# Designing a nanobody against a Kribbella YciI family protein

The target was a YciI family protein from Kribbella: MRFLLMLQVSTAVLEKQTEEERTALYAGRREFQQLASEAGELISAQVLADPSTSTVVRGSSGGVPAVLAGESADEFLGGYYLVDVDSRQRAIELADLLPDARIDGHAVEIRPVMFSAAADF

The starting nanobody, numbered sequentially along its chain, was: QVQLVESGGALVQPGGSLRLSCAASGFTISTAALRWYRQAPGKEREWVAGMLSASGYISYEDSVKGRFTISRDDARNTVYLQMNSLKPEDTAVYYCNVFYRGSYWGQGTQVTVSS

In silico complex, binder last:
Amino acid sequence: MRFLLMLQVSTAVLEKQTEEERTALYAGRREFQQLASEAGELISAQVLADPSTSTVVRGSSGGVPAVLAGESADEFLGGYYLVDVDSRQRAIELADLLPDARIDGHAVEIRPVMFSAAADF
Amino acid sequence: QVQLVESGGALVQPGGSLRLSCAASGFTISTAALRWYRQAPGKEREWVAGMLSASGYISYEDSVKGRFTISRDDARNTVYLQMNSLKPEDTAVYYCNVFYRGSYWGQGTQVTVSS
Repeated sequence: MRFLLMLQVSTAVLEKQTEEERTALYAGRREFQQLASEAGELISAQVLADPSTSTVVRGSSGGVPAVLAGESADEFLGGYYLVDVDSRQRAIELADLLPDARIDGHAVEIRPVMFSAAADF
Repeated sequence: QVQLVESGGALVQPGGSLRLSCAASGFTISTAALRWYRQAPGKEREWVAGMLSASGYISYEDSVKGRFTISRDDARNTVYLQMNSLKPEDTAVYYCNVFYRGSYWGQGTQVTVSS
């Protein structure tokens, strides 16, 4: 079974972190990746930039897509992990390893993957 | 073949201190995720403290912050929980948990804080 473990992060929490706390957070996330990988359960991991750095493309009535800058947000997706596990309970156990599960204002959202496809070569 | 054995639970007066130990065998704790849980009578097991051993990331449940300290001794392959300023609400069975390619639990050690 595949799940997406999503880092739901708070701008306010991140802005209040000291450099030491920030370094520890990233090191803790990296250790999660090692633990999940050693268990044979990590498929991929992505860390995302702030949503203000994103670009949004939307269709328009004129047939030319609108290209928009992303906006700041109080809470946003900071990254995600694709895991392959035997159960939802195992996905919860993996998510509980992440520092973000223990930071007030952060969370780890676990979403089942309904469909997966890989690029052909 | 992985074993976790907790010890150090006792009866203690409010304001007292205890040090819990969790001796691990069958794996090396220095690359594991280490956790302490507790379960009071009639309640669900709750997380108390955790350490990601390789990074040294440590976190605590709010009610124990500043009173409890998780630590480890790699030479003895042992996890500790130093509990200071103990309160009656800290009364519980304390469990060691380790994540290393799987999740493993000890049998628990009883801590009782009472006059």

Every structure and every effect on binding here was predicted by computer, not measured.

## 1. Ala33Phe and Leu52Val

Adding Ala33Phe and Leu52Val was predicted to make binding far weaker, leaving no reliable pose. In the parent sequence, CDR1's Ala33 had grazed target Leu35 and Leu97, while CDR2's Leu52 lay against target Gly28, Glu31 and Pro99. Phenylalanine may have crowded one spot, or valine underfilled the other. We kept neither.

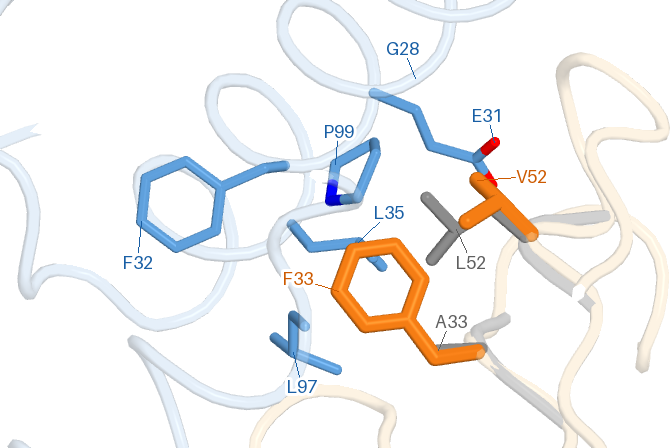
Leu52Val and Ala33Phe overlaid on the parent's pose near target Gly28, Glu31, Leu35 and Leu97, with old side chains gray, new ones orange and target residues blue. Dashes in these pictures mark polar contacts in a single prediction; the description keeps to bonds found in a majority of the models.

## 2. Ser53Thr, Ala54Tyr and Gly102Asp

With Ser53Thr, Ala54Tyr and Gly102Asp, the modelled binder held the target less firmly. In CDR2, Thr53 added a hydrogen bond to target Glu31 and Tyr54 reached target Gln34; CDR3's Asp102, like the glycine, only brushed target Arg90. But the binder's Leu52 and Ser55 lost packing against target Pro99 and Glu31, respectively, perhaps outweighing those gains. The parent stayed.

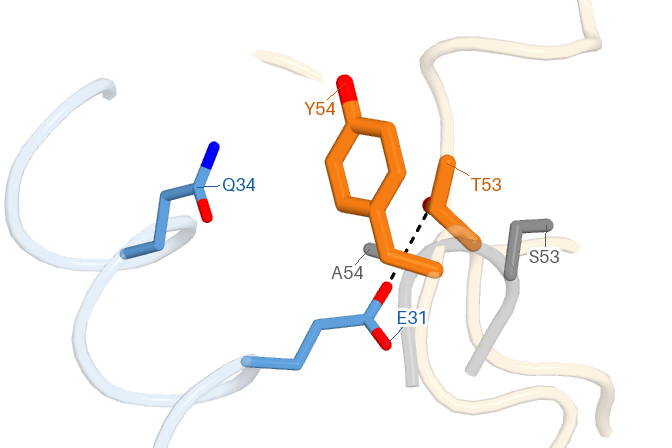
Ala54Tyr and Ser53Thr beside target Glu31 and Gln34.

## 3. Leu52Ser and Ser55Lys

With Leu52Ser and Ser55Lys in place, predicted engagement was far worse than the parent's, and no dependable pose emerged. Serine removed most of Leu52's hydrophobic bulk. Lysine replaced the binder's compact Ser55, which had nestled against target Ala27 and hydrogen-bonded to target Glu31. Either could explain the loss, and both were dropped.

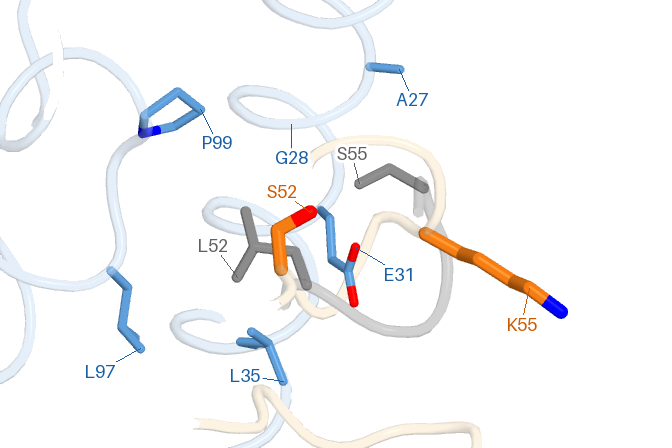
Leu52Ser and Ser55Lys overlaid on the parent's pose near target Ala27, Gly28, Glu31 and Pro99.

## 4. Ala32Gly, Phe99Tyr and Tyr100Arg

Adding Ala32Gly, Phe99Tyr and Tyr100Arg was expected to tighten binding. In CDR3, Tyr99 kept phenylalanine's contacts with target Arg90, Leu94 and Leu97, extended to Leu35 and Ala39, and hydrogen-bonded to Glu41. Next door, Arg100 leaned on target Leu35 and formed a salt bridge with target Glu38, which the old tyrosine had hardly reached. CDR1's position 32 remained peripheral. The CDR3 contacts plausibly drove the gain, and all three substitutions entered the parent sequence.

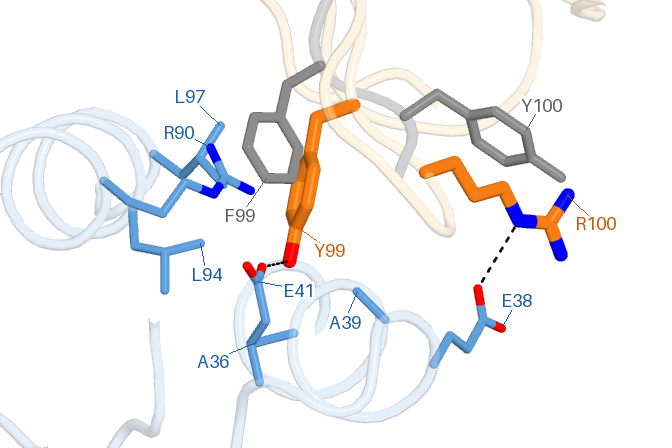
Phe99Tyr and Tyr100Arg among target Glu38, Ala39, Glu41, Leu94 and Leu97.

## 5. Ala54Arg and Arg100Tyr

With Ala54Arg and Arg100Tyr, the binder was predicted to grip more firmly. Restoring Tyr100 gave up the salt bridge to target Glu38, but Arg54 now supplied one from CDR2. It also kept alanine's contacts with target Glu31, lay against Leu35 and hydrogen-bonded to Gln34. Arginine's long stem and charged tip seemed to suit this partly greasy, partly acidic helix face. We carried both substitutions forward.

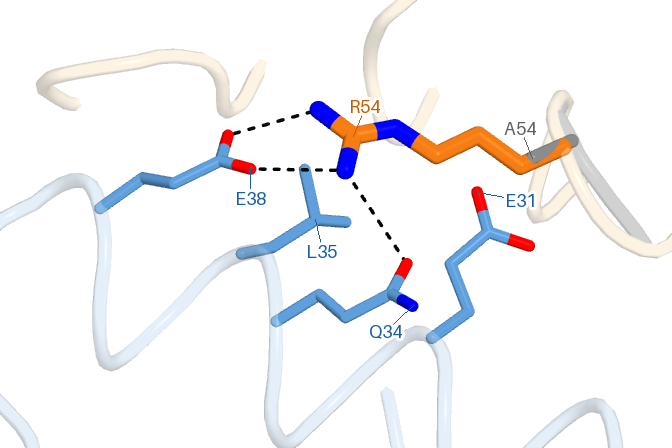
Ala54Arg alongside target Glu31, Gln34, Leu35 and Glu38.

## 6. Arg35Ile, Arg54Lys and Tyr100Lys

With Arg35Ile, Arg54Lys and Tyr100Lys in place, the target was engaged about as well as by the parent, according to the prediction. Lys54 still bonded to target Gln34 but lost Leu35 and Glu38, while Lys100 picked up target Leu35. In CDR1, Ile35 kept arginine's contact with target Leu97 without its hydrogen bond to the target's Glu93 backbone. The binder's Tyr37 also lost its bond to target Asp96. The contacts did not readily explain the tie, and the parent stayed.

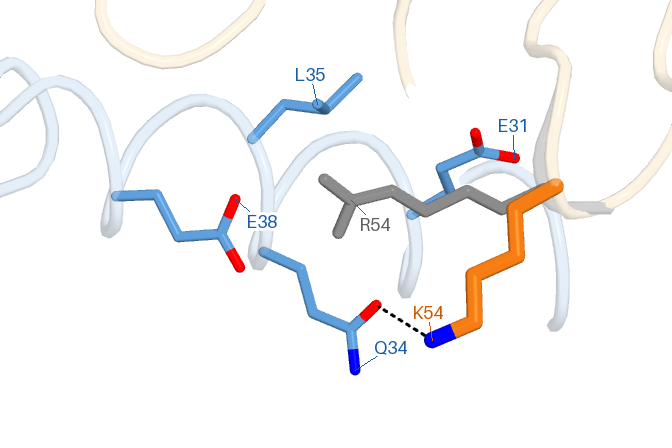
Arg54Lys near target Glu31, Gln34, Leu35 and Glu38.

## 7. Ile29Val and Arg54Ile

Adding Ile29Val and Arg54Ile weakened predicted binding. CDR1's position 29 had no lasting target contact either way. Ile54 stayed against target Glu31 but lost Gln34, Leu35 and Glu38. A short, nonpolar side chain cannot make arginine's polar bonds, so this was the likelier cause. Neither substitution was retained.

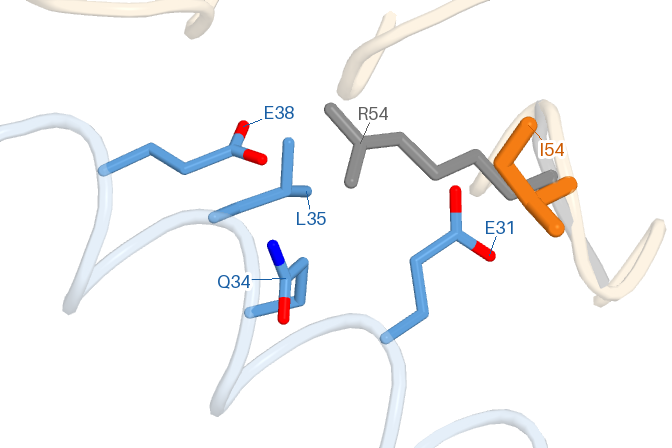
Arg54Ile facing target Glu31, Gln34, Leu35 and Glu38.

## 8. Tyr99Gly and Arg101Thr

With Tyr99Gly and Arg101Thr, the computed hold was far weaker, and no credible pose was found. The binder's Arg101 had only skimmed target Glu38 and Ala39. Its Tyr99, however, had sat among target Leu35, Ala36, Ala39, Leu94 and Leu97 while bonding to Glu41. Glycine probably left that hydrophobic pocket empty. We kept the parent.

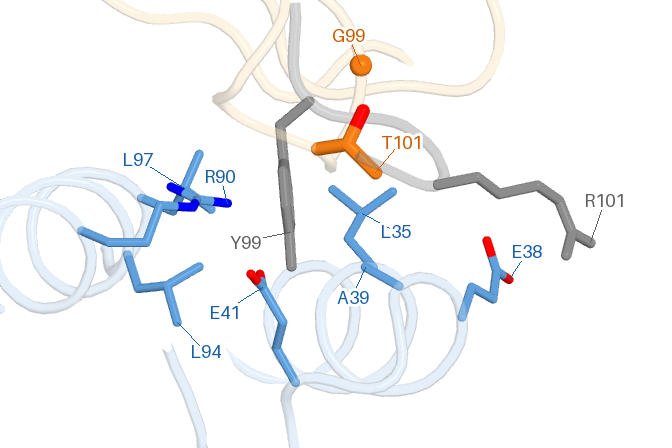
Tyr99Gly and Arg101Thr overlaid on the parent's pose near target Leu35, Glu38, Glu41, Leu94 and Leu97.

## 9. Arg54Lys and Tyr99Phe

With Arg54Lys and Tyr99Phe in place, modelled engagement fell below the parent's. Lys54 retained only target Glu31. Phe99 touched target Arg90, Leu94 and Leu97, but lost Leu35, Ala36 and Ala39 and, lacking a hydroxyl, the bond to Glu41. New polar contacts from the binder's Arg35 and Arg101 apparently did not compensate. Both substitutions were conservative, both shed contacts, and neither was kept.

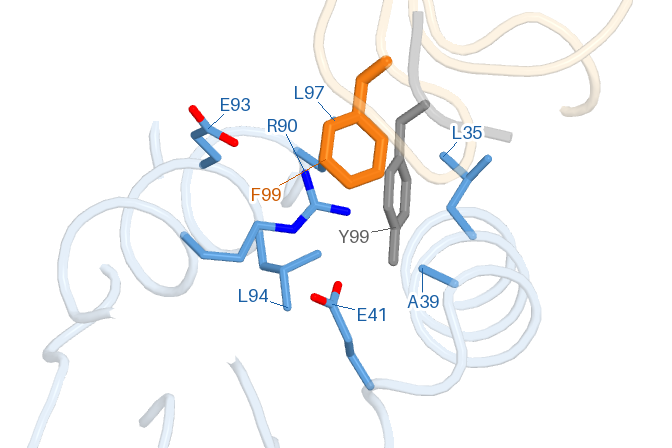
Tyr99Phe among target Leu35, Ala39, Glu41, Leu94 and Leu97.

## 10. Leu52Ile, Ser55Phe and Ser103Leu

Adding Leu52Ile, Ser55Phe and Ser103Leu was expected to weaken binding greatly, and the pose became uncertain. Isoleucine branches earlier than leucine and may have fitted poorly against target Gly28 and Glu31. Phenylalanine removed Ser55's hydroxyl and added bulk beside target Ala27. CDR3's Ser103 had only grazed target Arg90 and Glu93, so suspicion fell mainly on CDR2. The parent stayed.

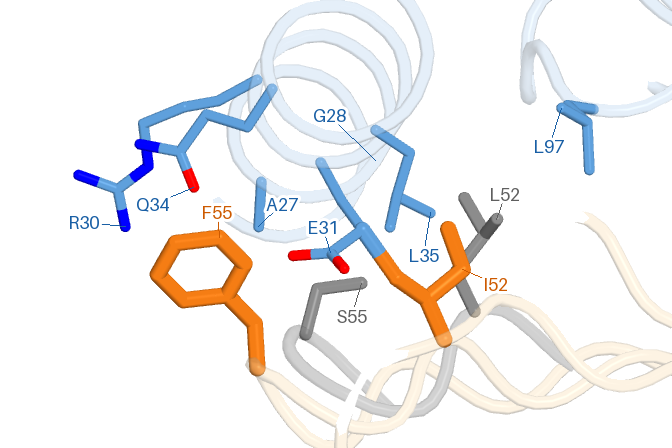
Ser55Phe and Leu52Ile near target Ala27, Gly28 and Glu31.

## 11. Ala33Val and Tyr57Ile

With Ala33Val and Tyr57Ile, the binder was predicted to hold far less firmly, without a trustworthy pose. CDR2's Tyr57 had rested on target Ala24 and Pro99, and isoleucine lacks the flat ring that often pairs well with proline. Valine may also have been too large for the binder's position 33, near target Leu35 and Leu97. We dropped both.

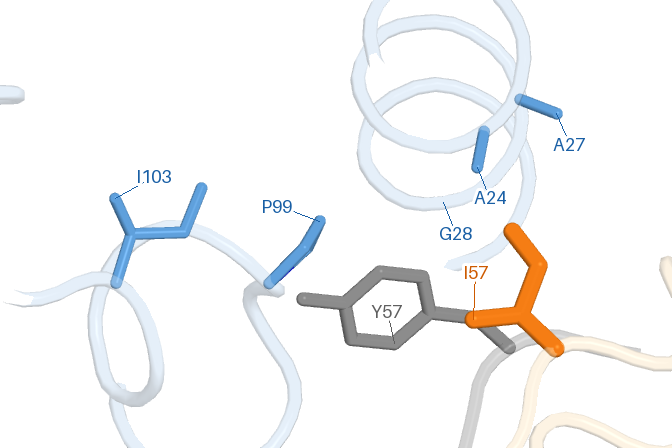
Tyr57Ile near target Ala24 and Pro99.

## 12. Arg35Val and Tyr57Phe

With Arg35Val and Tyr57Phe in place, predicted engagement surpassed the parent's. Phe57 still covered target Ala24 and Pro99, suggesting that the hydroxyl was dispensable. Val35 lost the bond to the target's Glu93 backbone and only brushed target Leu97. Yet the binder's Ala33, Tyr37 and Leu52 gained packing against target Leu97, Asp96 and Pro99, respectively. Perhaps removing a bulky arginine let the surfaces settle together, though neither substitution was tested alone. Both joined the parent sequence.

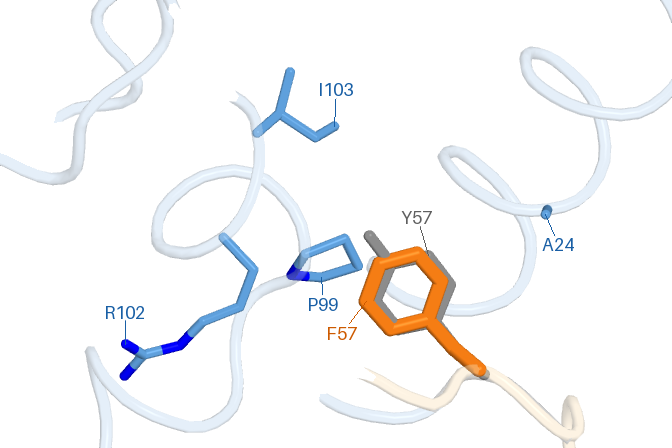
Tyr57Phe beside target Ala24 and Pro99.

## 13. Gly32Met and Tyr99Glu

Adding Gly32Met and Tyr99Glu made computed binding far weaker. Met32 scarcely touched target Glu31. Glu99 gained a salt bridge with target Arg90, but lost Ala36, Ala39 and Leu94 and brought its negative charge close to Glu41. That repulsion, in a largely hydrophobic pocket, probably cost more than the salt bridge returned. The parent stayed.

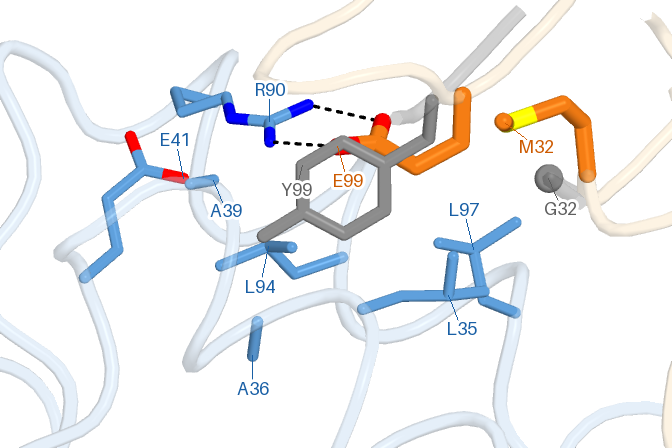
Tyr99Glu and Gly32Met near target Leu35, Glu41, Arg90 and Leu94.

## 14. Gly32Glu, Leu52His and Phe57Leu

With Gly32Glu, Leu52His and Phe57Leu, the predicted grip was much looser, and no convincing pose remained. Glutamate introduced a like charge near target Glu31. Histidine put a polar ring where leucine had met target Gly28 and Pro99, and Leu57 removed the aromatic face over target Ala24 and Pro99. Any of these could have hurt, and none was kept.

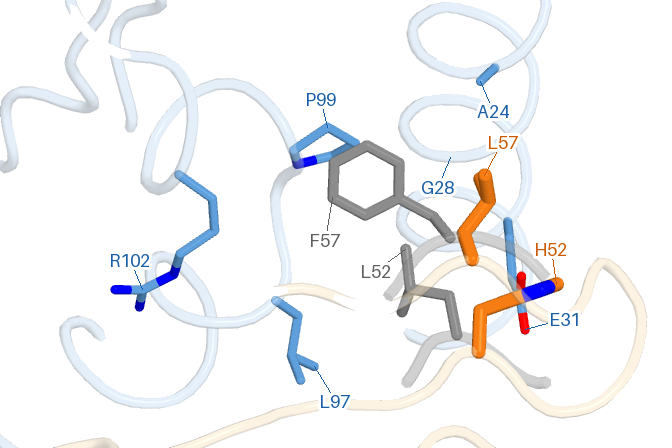
Leu52His and Phe57Leu overlaid on the parent's pose near target Ala24, Gly28, Glu31 and Pro99.

## 15. Leu52Phe, Ser55Thr and Tyr100Gln

With Leu52Phe, Ser55Thr and Tyr100Gln in place, the target was engaged far worse than by the parent in the prediction. Thr55 preserved serine's hydrogen bonds to target Glu31, and Gln100 lost only faint contacts. Phe52 kept target Glu31 and touched Leu97, but left Gly28 and Pro99. The binder's Ala33, Tyr37 and Arg54 also lost packing, hinting that the larger ring disturbed the fit. We kept the parent.

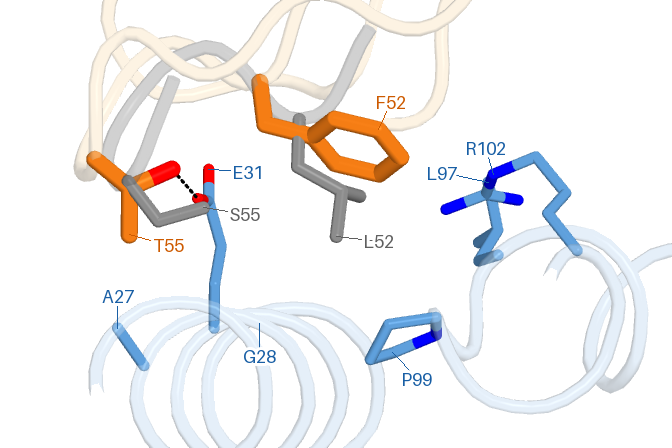
Leu52Phe and Ser55Thr near target Ala27, Gly28, Glu31, Leu97 and Pro99.

## 16. Gly32Lys and Ser53Gln

Adding Gly32Lys and Ser53Gln was expected to make binding much weaker. Lys32 made no stable contact despite the nearby target Glu31, while Gln53 kept serine's backbone bond to that glutamate. The binder's Arg54 and Tyr99 lost packing against target Leu35 and Glu41, respectively. These modest changes did not fully explain so large a drop. Neither substitution was retained.

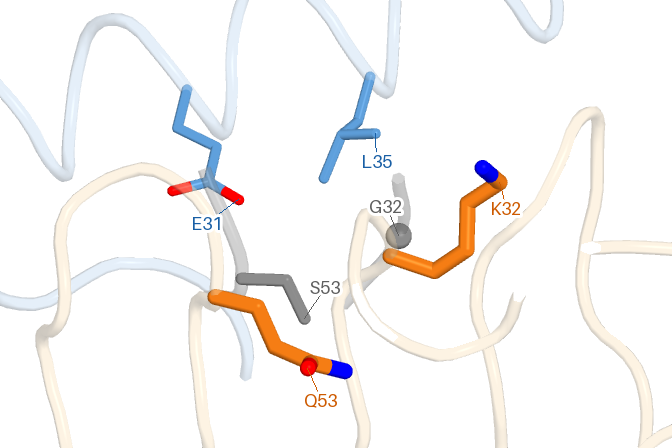
Ser53Gln and Gly32Lys near target Glu31 and Leu35.

## What this target wants from a binder

The best design was variant 12, carrying Ala32Gly, Arg35Val, Ala54Arg, Tyr57Phe and Phe99Tyr. It was predicted to bind far better than the starting nanobody, with a confidently modelled interface.

Its sequence was: QVQLVESGGALVQPGGSLRLSCAASGFTISTGALVWYRQAPGKEREWVAGMLSRSGFISYEDSVKGRFTISRDDARNTVYLQMNSLKPEDTAVYYCNVYYRGSYWGQGTQVTVSS

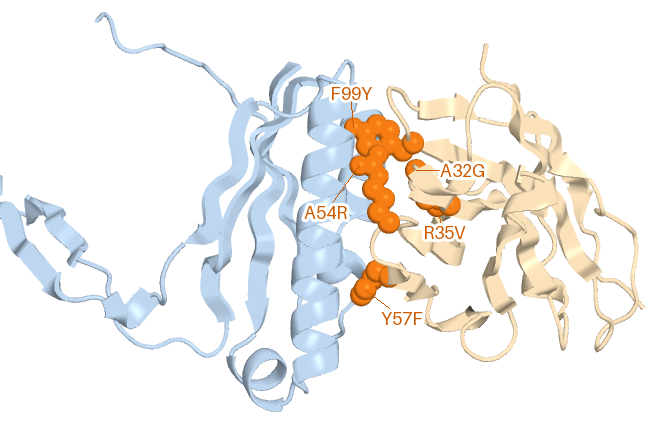
The whole final complex, with the target pale blue, the binder pale orange and side chains that differ from the start as orange spheres.

Because substitutions always came in groups, the preferences at individual positions are inferences. In CDR3, the predictions favored tyrosine at binder position 99, with its ring among target Leu35, Leu94 and Leu97 and its hydroxyl available to Glu41.

In CDR2, they favored leucine at 52, against target Gly28 and Pro99, and an aromatic ring at 57, over target Ala24 and Pro99. Serines at 53 and 55 flanked an arginine at 54, all bonding to target Glu31, with the arginine reaching on to Gln34 and Glu38.

In CDR1, they favored small residues: glycine at 32, alanine at 33 and valine at 35. The unchanged framework contributed too, with the binder's Tyr37 and Trp47 against target Asp96, and its Arg45 and Trp105 against target Glu93.

The predictions argued against replacing the binder's Leu52, removing the rings at 57 or 99, placing an acid near target Glu41, or adding bulk at 32, 33, 53 or 55.